# Fitting a nanobody to a LuxR family regulator

Leucines and acidic side chains lie side by side on this mostly helical site of a LuxR family transcriptional regulator from Nocardioides. A binder has to cover the greasy surface without stripping water from charges it cannot pair.

Target sequence: MTLAISEPRAHLPVRRLDRLSRRELEVLELIAEGFSNAAIAAELYVAGKTVETVCSNIFRKLELHPSDHVNRRVLAVLVLLRETAS

Starting nanobody (VHH): QVQLVESGGGVVQPGRSLRLSCAASGFVKYISRVGWYRQAPGKQRELVARIKNALNKTNYADSVKGRFTISRDNSKNTMYLQMNSLKPEDTAVYYCAAAFFSRNSDVFDHWGQGTQVTVSS

Computed backbone of the complex, before any changes:
Amino acid sequence: MTLAISEPRAHLPVRRLDRLSRRELEVLELIAEGFSNAAIAAELYVAGKTVETVCSNIFRKLELHPSDHVNRRVLAVLVLLRETAS
Amino acid sequence: QVQLVESGGGVVQPGRSLRLSCAASGFVKYISRVGWYRQAPGKQRELVARIKNALNKTNYADSVKGRFTISRDNSKNTMYLQMNSLKPEDTAVYYCAAAFFSRNSDVFDHWGQGTQVTVSS
């Protein structure tokens, strides 16, 4: 009998949030608390441009594309709420 | 799953200090809030201190303000409770707690097994 290897051999991301860095997830959580980019910059002691760049990276990693029909900030919060619901 | 393991409890004399640690493992990236609770014999479990990870904001029970400090080290996925000027009233089992993001910031879903702190002469 061939003994199976117990470790997972392949996996795909289970959650879209897995693609975010810890910093990006922290920013998304502040967005979900209702903070503006300016407030986030103040809370994290970073420049406003840094927050804008982080937000763009969040949207890209969550596959949220620019569109006249959607608000990517709202959609990102919905991803957070759905994937962290317990 | 998230697993939480407390350490650093013990027996100390009044006025002394003790540092509790809480090591987290599992899905630690998603932990949004951490805290310390305690339960003395015959009493309900009460919040001692908490921190929101993204805001780095802390809250303390009135009975420990100025004496206790909660902190964290994200590189070790560990949080700490520095307890100074310990009093017999601080005698309790101390539990670390963690939660993923939710709209109700007062709810914790993950608990350690507890570590005993006893302050006596």

All structures and effects here are computed rather than measured, with each outcome reflecting how a predicted interface is rated. Residues are numbered sequentially along each chain, not by an antibody scheme. Each trial alters the working design, the best so far, which is initially the starting nanobody.

## 1. V28R and K57R

Binder V28 in CDR1 grazes target R22, while K57 in CDR2 forms a salt bridge with target E43. Against the target, the variant is predicted to perform worse than the working design.

It has no reliable pose, so its contacts are unknown. Arginine preserves the charge at 57, but at 28 it may repel target R22.

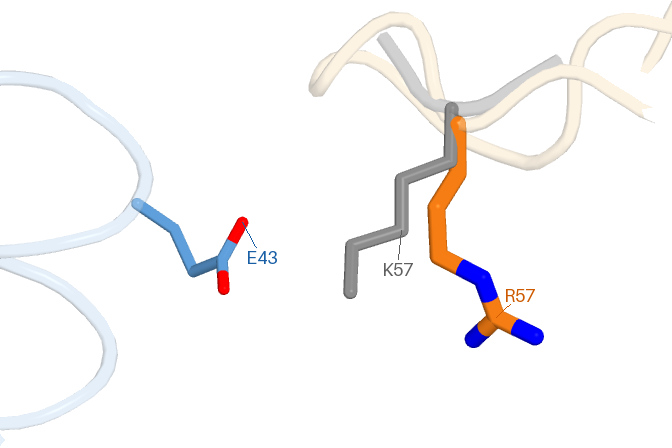
K57R near target E43, overlaid on the earlier pose, with the old side chain gray, the new one orange and the target residue blue. In every panel, a dashed line is a polar contact in that particular model; the text goes by what most predictions agree on, which may be fewer bonds.

## 2. V28D, Y30Q and K52S

Binder V28 brushes target R22, and K52 in CDR2 pairs with target E33. Binder Y30 in CDR1 lies against target L17, D18 and L25, hydrogen bonding to the side chain and backbone of D18. The sequence containing these swaps is predicted to bind more loosely.

Its placement is uncertain. Giving up an aromatic ring and a salt bridge together is a plausible cause.

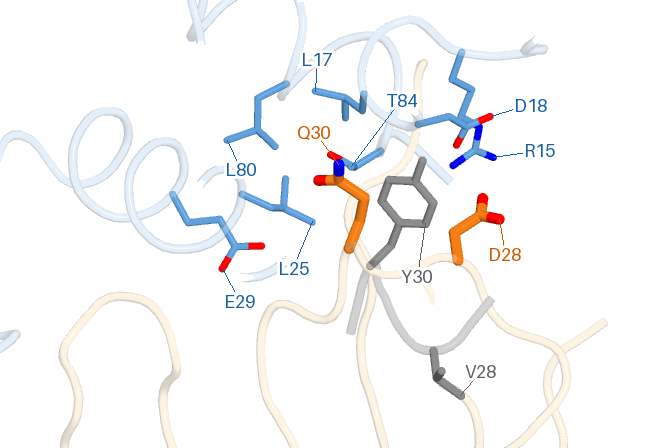
Y30Q and V28D, overlaid on the earlier pose, with target L17, D18 and L25.

## 3. K29F, F100L and D109H

Binder K29 hydrogen bonds to the backbone of target L17, D18 and L20 and rests on L25. In binder CDR3, F100 and D109 skim target T84 and S86, respectively. The swaps seem to diminish predicted affinity.

No dependable pose emerges. K29F is a reasonable suspect, since a phenyl ring cannot replace lysine's hydrogen bonds to backbone carbonyls.

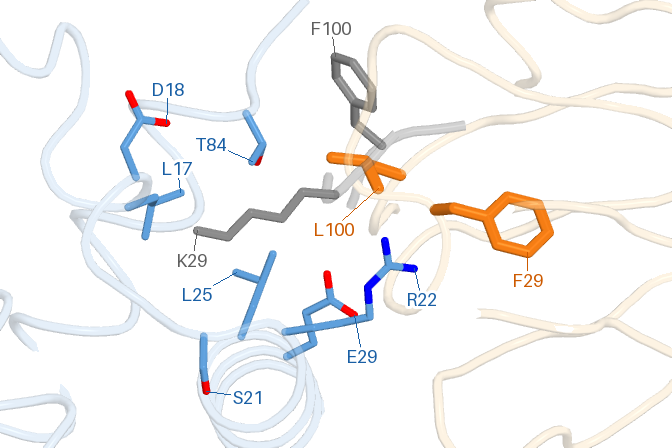
K29F and F100L, overlaid on the earlier pose, with target L17, D18, L25 and T84.

## 4. Y30H and S32K

Binder Y30 covers target L17, D18 and L25, and binder S32 hydrogen bonds to target E29. The modelled variant performs worse than the working design.

Its contacts are unresolved. Lysine complements glutamate in charge but may be too long for serine's place, and histidine offers leucines less hydrophobic surface than tyrosine.

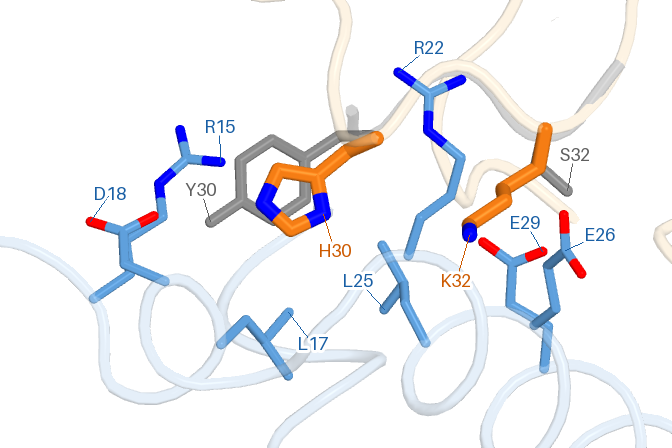
Y30H and S32K, overlaid on the earlier pose, with target L17, D18, L25 and E29.

## 5. L55K and F100V

Binder L55 in CDR2 nestles against target L30, F35 and E43, whereas binder F100 hardly reaches target T84. The resulting sequence is expected to bind more loosely.

The prediction settles on no clear pose. Any attraction between lysine and target E43 may fail to repay the loss of leucine's hydrophobic packing.

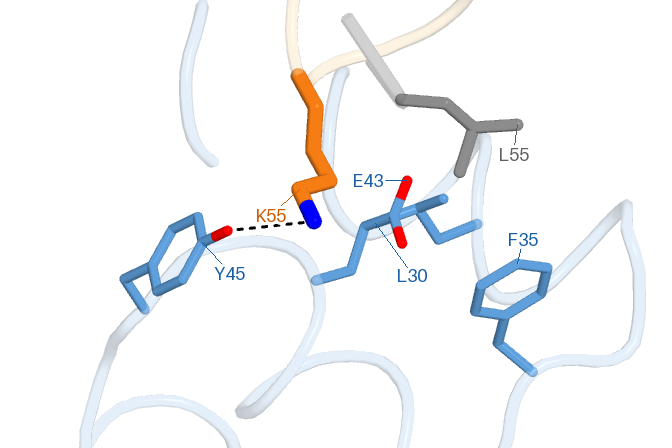
L55K with target L30, F35, E43 and Y45.

## 6. Y30N, L55F and F101Y

These swaps span all three binder loops. Y30 meets target L17, D18 and L25, and L55 meets target L30, F35 and E43. Binder F101 lies against target E29, A32, E33, L80 and L81, its backbone hydrogen bonding to target T84. The combination appears to lower computed affinity.

Without a trustworthy pose, the cause stays open, although losing the ring at 30 could contribute.

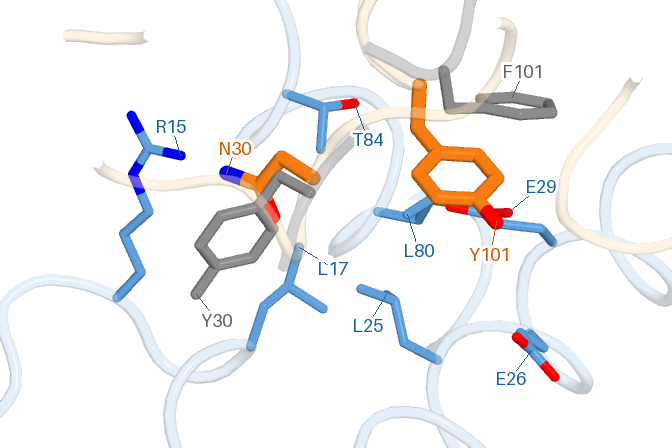
F101Y and Y30N, overlaid on the earlier pose, with target L17, L25, E29 and L80.

## 7. K29Y, K57W and F101L

Binder K29 bonds to the target backbone, K57 pairs with target E43, and F101 reaches target L80 and L81. This variant is predicted to fare worse than the working design.

It cannot be placed reliably. Replacing both lysines with aromatics may cost polar contacts on this acidic surface.

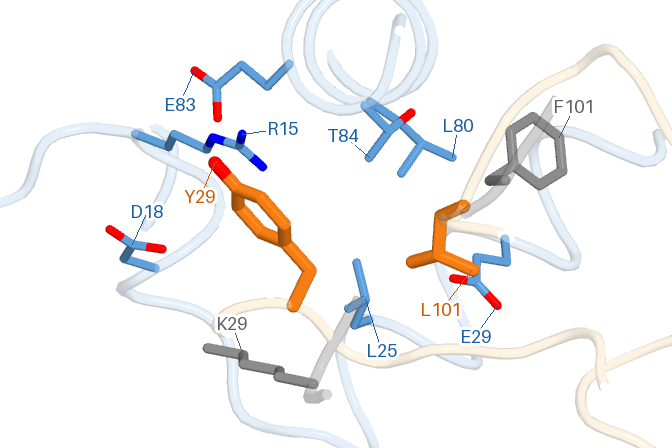
F101L and K29Y, overlaid on the earlier pose, with target D18, L25, E29 and L80.

## 8. F100D, D106R and D109S

In binder CDR3, F100 and D109 only graze target T84 and S86, and D106 has no lasting target contact. The sequence carrying these swaps binds more loosely in the prediction.

Its pose is uncertain, and the sparse original contacts do not explain the loss. These residues might help shape the loop.

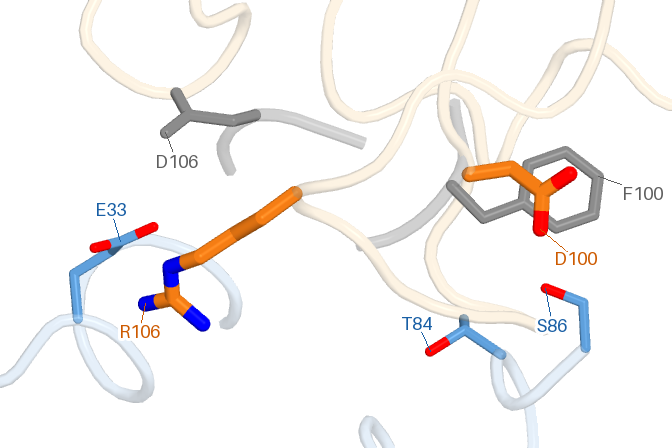
D106R and F100D, overlaid on the earlier pose, with target E33, T84 and S86.

## 9. L55Y and F101I

Binder L55 sits on the patch around target L30, and binder F101 spans target E29, A32, E33, L80 and L81. The pair seems to reduce modelled affinity.

No firm contacts can be assigned. Shape may matter, since tyrosine is bulkier than leucine and isoleucine branches close to the backbone.

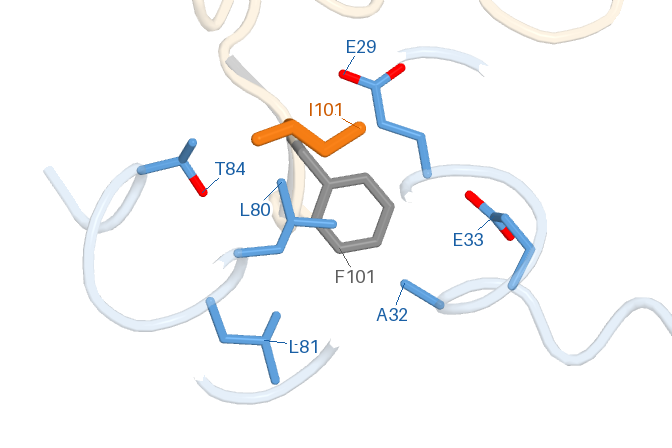
F101I, overlaid on the earlier pose, with target E29, A32, E33, L80 and L81.

## 10. Y30K and D109E

Binder Y30 combines packing against target L17 and L25 with hydrogen bonds to D18, while binder D109 skims target S86. The variant's computed performance is worse, so the starting nanobody remains the working design.

The pose is again doubtful. A flexible lysine probably cannot reproduce tyrosine's flat surface and well-placed hydroxyl, even with an aspartate nearby.

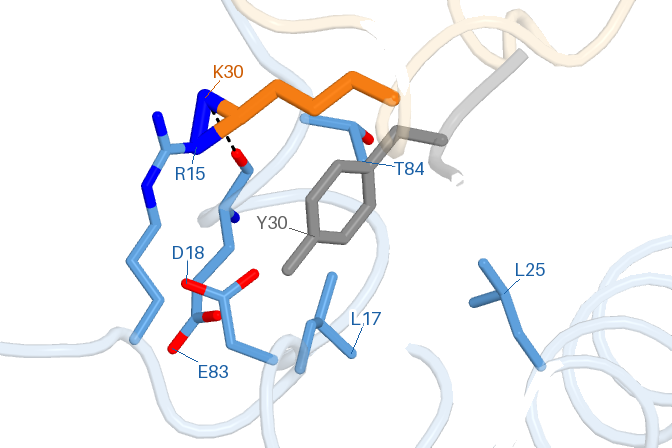
Y30K with target R15, L17, D18 and L25.

## 11. N53R and R103M

Neither binder N53 in CDR2 nor R103 in CDR3 touches the target consistently. The sequence containing both swaps is predicted to bind more tightly and becomes the working design.

Binder R53 now leans on target L25 and forms a salt bridge with E29, and binder M103 meets target L81. Binder A54 loses its contact with target E26. The gain plausibly comes from recruiting idle positions, though neither swap can be credited alone.

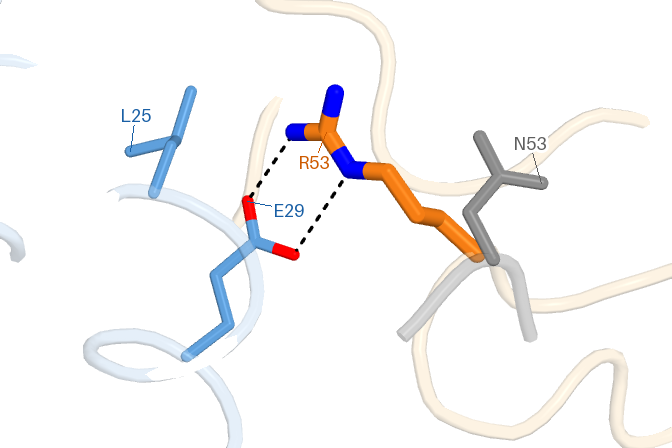
N53R with target L25 and E29.

## 12. R33Y and F101M

Binder R33 in CDR1 has no stable target partner, while F101 covers target E29, A32, E33, L80 and L81. The swaps seem to diminish predicted affinity sharply and are dropped.

There is no convincing pose. In this background, the rigid ring at 101 or the charge at 33 may help hold the arrangement together.

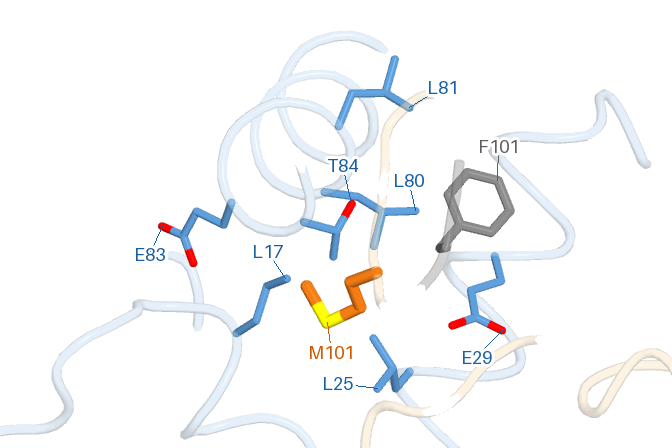
F101M, overlaid on the earlier pose, with target L25, E29, L80 and L81.

## 13. F100W, F101M and D109A

Binder F100 brushes target R15 and T84, F101 occupies the patch around target L80, and D109 grazes target S86. Against the target, the variant is predicted to perform far worse than the working design.

No reliable contacts explain why. F101M recurs from trial 12, but other swaps accompany it both times.

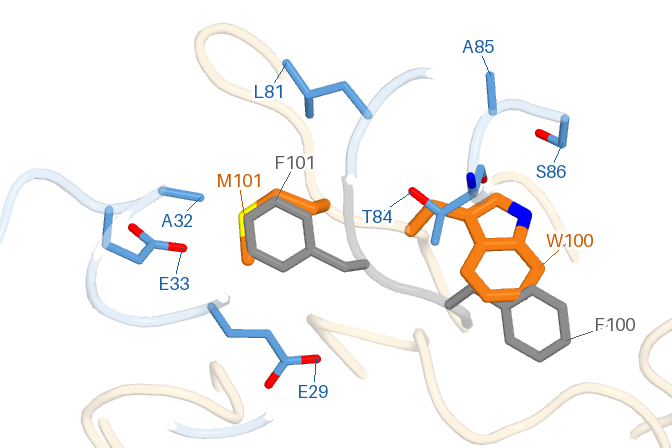
F101M and F100W with target E29, E33, L81 and T84.

## 14. S32K and M103I

Binder S32 now touches target E29 only lightly, and binder M103 rests on target L81. This sequence is expected to bind far more loosely and is set aside.

Its placement is unresolved. A second loss involving S32K is consistent with crowding there, though the shorter isoleucine might also fail to reach target L81.

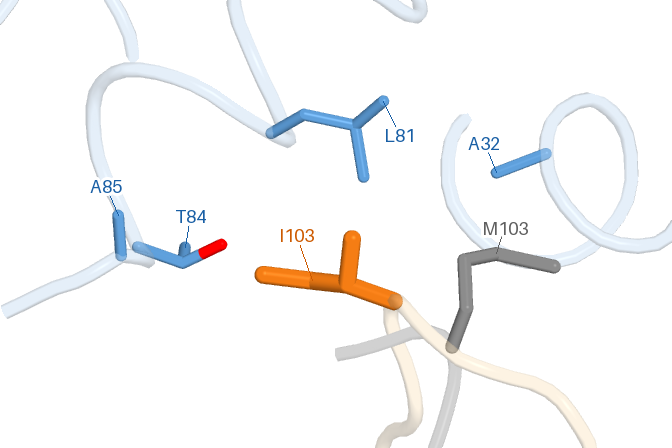
M103I with target A32, L81, T84 and A85.

## 15. R53L and F101Y

Binder R53 contacts target L25 and pairs with E29, while binder F101 lies across target E29, A32, E33, L80 and L81. The swaps seem to enhance predicted affinity, and both join the working design.

Binder Y101 keeps phenylalanine's contacts and adds a hydrogen bond to target E33, whereas L53 merely grazes target E26. Elsewhere in the binder, S32 regains its hydrogen bond to target E29, A54 returns to target E26, and K52 loses its salt bridge with target E33.

The hydroxyl may suit a hydrophobic patch with an acidic rim. Yet F101Y also appears in the losing variant of trial 6, so the surrounding sequence matters.

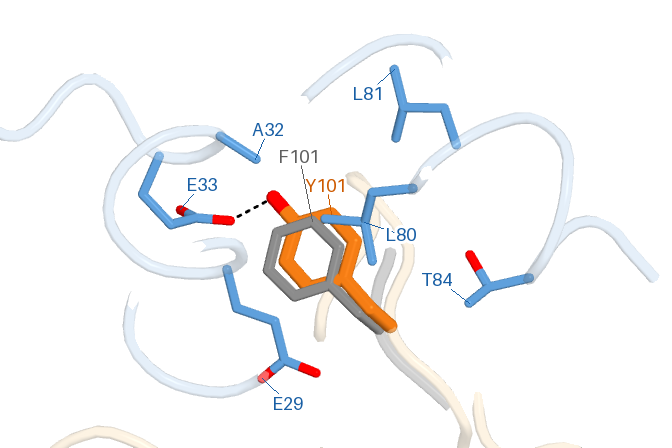
F101Y with target E29, E33, L80 and L81, the old binder overlaid on the new pose.

## 16. R33Y, Y101M and D109N

Binder R33 lacks a steady target partner, and D109 skims target S86. Binder Y101 covers the patch around target L80 and hydrogen bonds to target E33. The variant is predicted to perform better than the working design and replaces it.

Binder M101 lies on a shifted patch, target L25, E26 and E29, and binder K52 gains salt bridges with target E29 and E33. Neither Y33 nor N109 contacts the target consistently.

The new charge pairing may outweigh the lost ring contacts. This sequence differs from the far poorer variant of trial 12 only by having L53 and N109. Perhaps removing R53 frees target L25 and E29 for methionine, but D109N could also contribute.

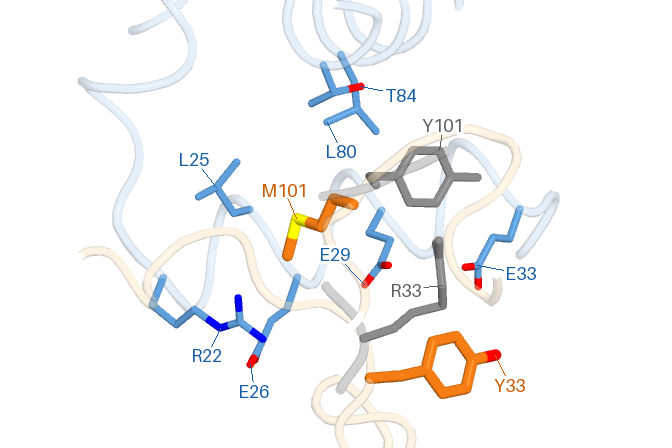
Y101M and R33Y with target L25, E26, E29 and E33.

## What this target wants from a binder

The best design overall comes from trial 16: QVQLVESGGGVVQPGRSLRLSCAASGFVKYISYVGWYRQAPGKQRELVARIKLALNKTNYADSVKGRFTISRDNSKNTMYLQMNSLKPEDTAVYYCAAAFMSMNSDVFNHWGQGTQVTVSS

It carries R33Y, N53L, F101M, R103M and D109N and is predicted to bind far better than the start, with moderate confidence in its modelled interface.

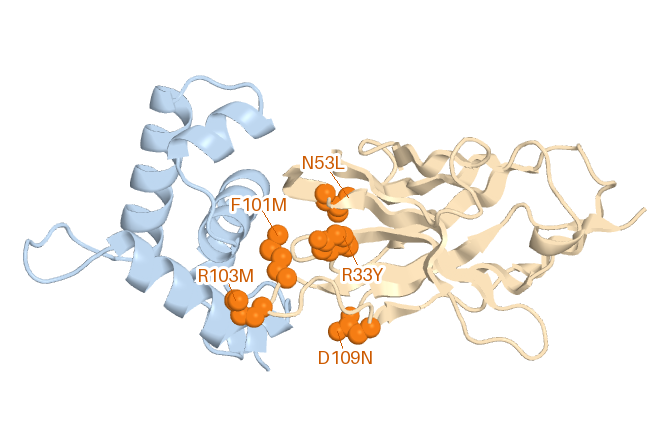
The final complex, with the target pale blue, the binder pale orange and side chains that differ from the start as orange spheres.

In binder CDR1, the predictions favor lysine at 29 for the backbone of target D18 and L20, tyrosine at 30 for target R15, L17, D18 and L25, and a small hydrogen bond donor at 32 for target E29. The binder backbone at 29 and 31 also engages target R22.

In CDR2, they favor lysine at 52 facing target E29 and E33, with compact hydrophobic residues at 54 and 55 over target L30. In CDR3, they favor methionine at 103 against target L81 and a side chain at 101 that packs well, either tyrosine or methionine depending on the rest of the sequence.

The predictions discourage replacing binder K29, Y30 or L55, or putting lysine at 32, although none of these swaps is tested alone. Adding positive charge near an acid is no guarantee of predicted gain, and a swap that loses in one combination can deserve a second look in another.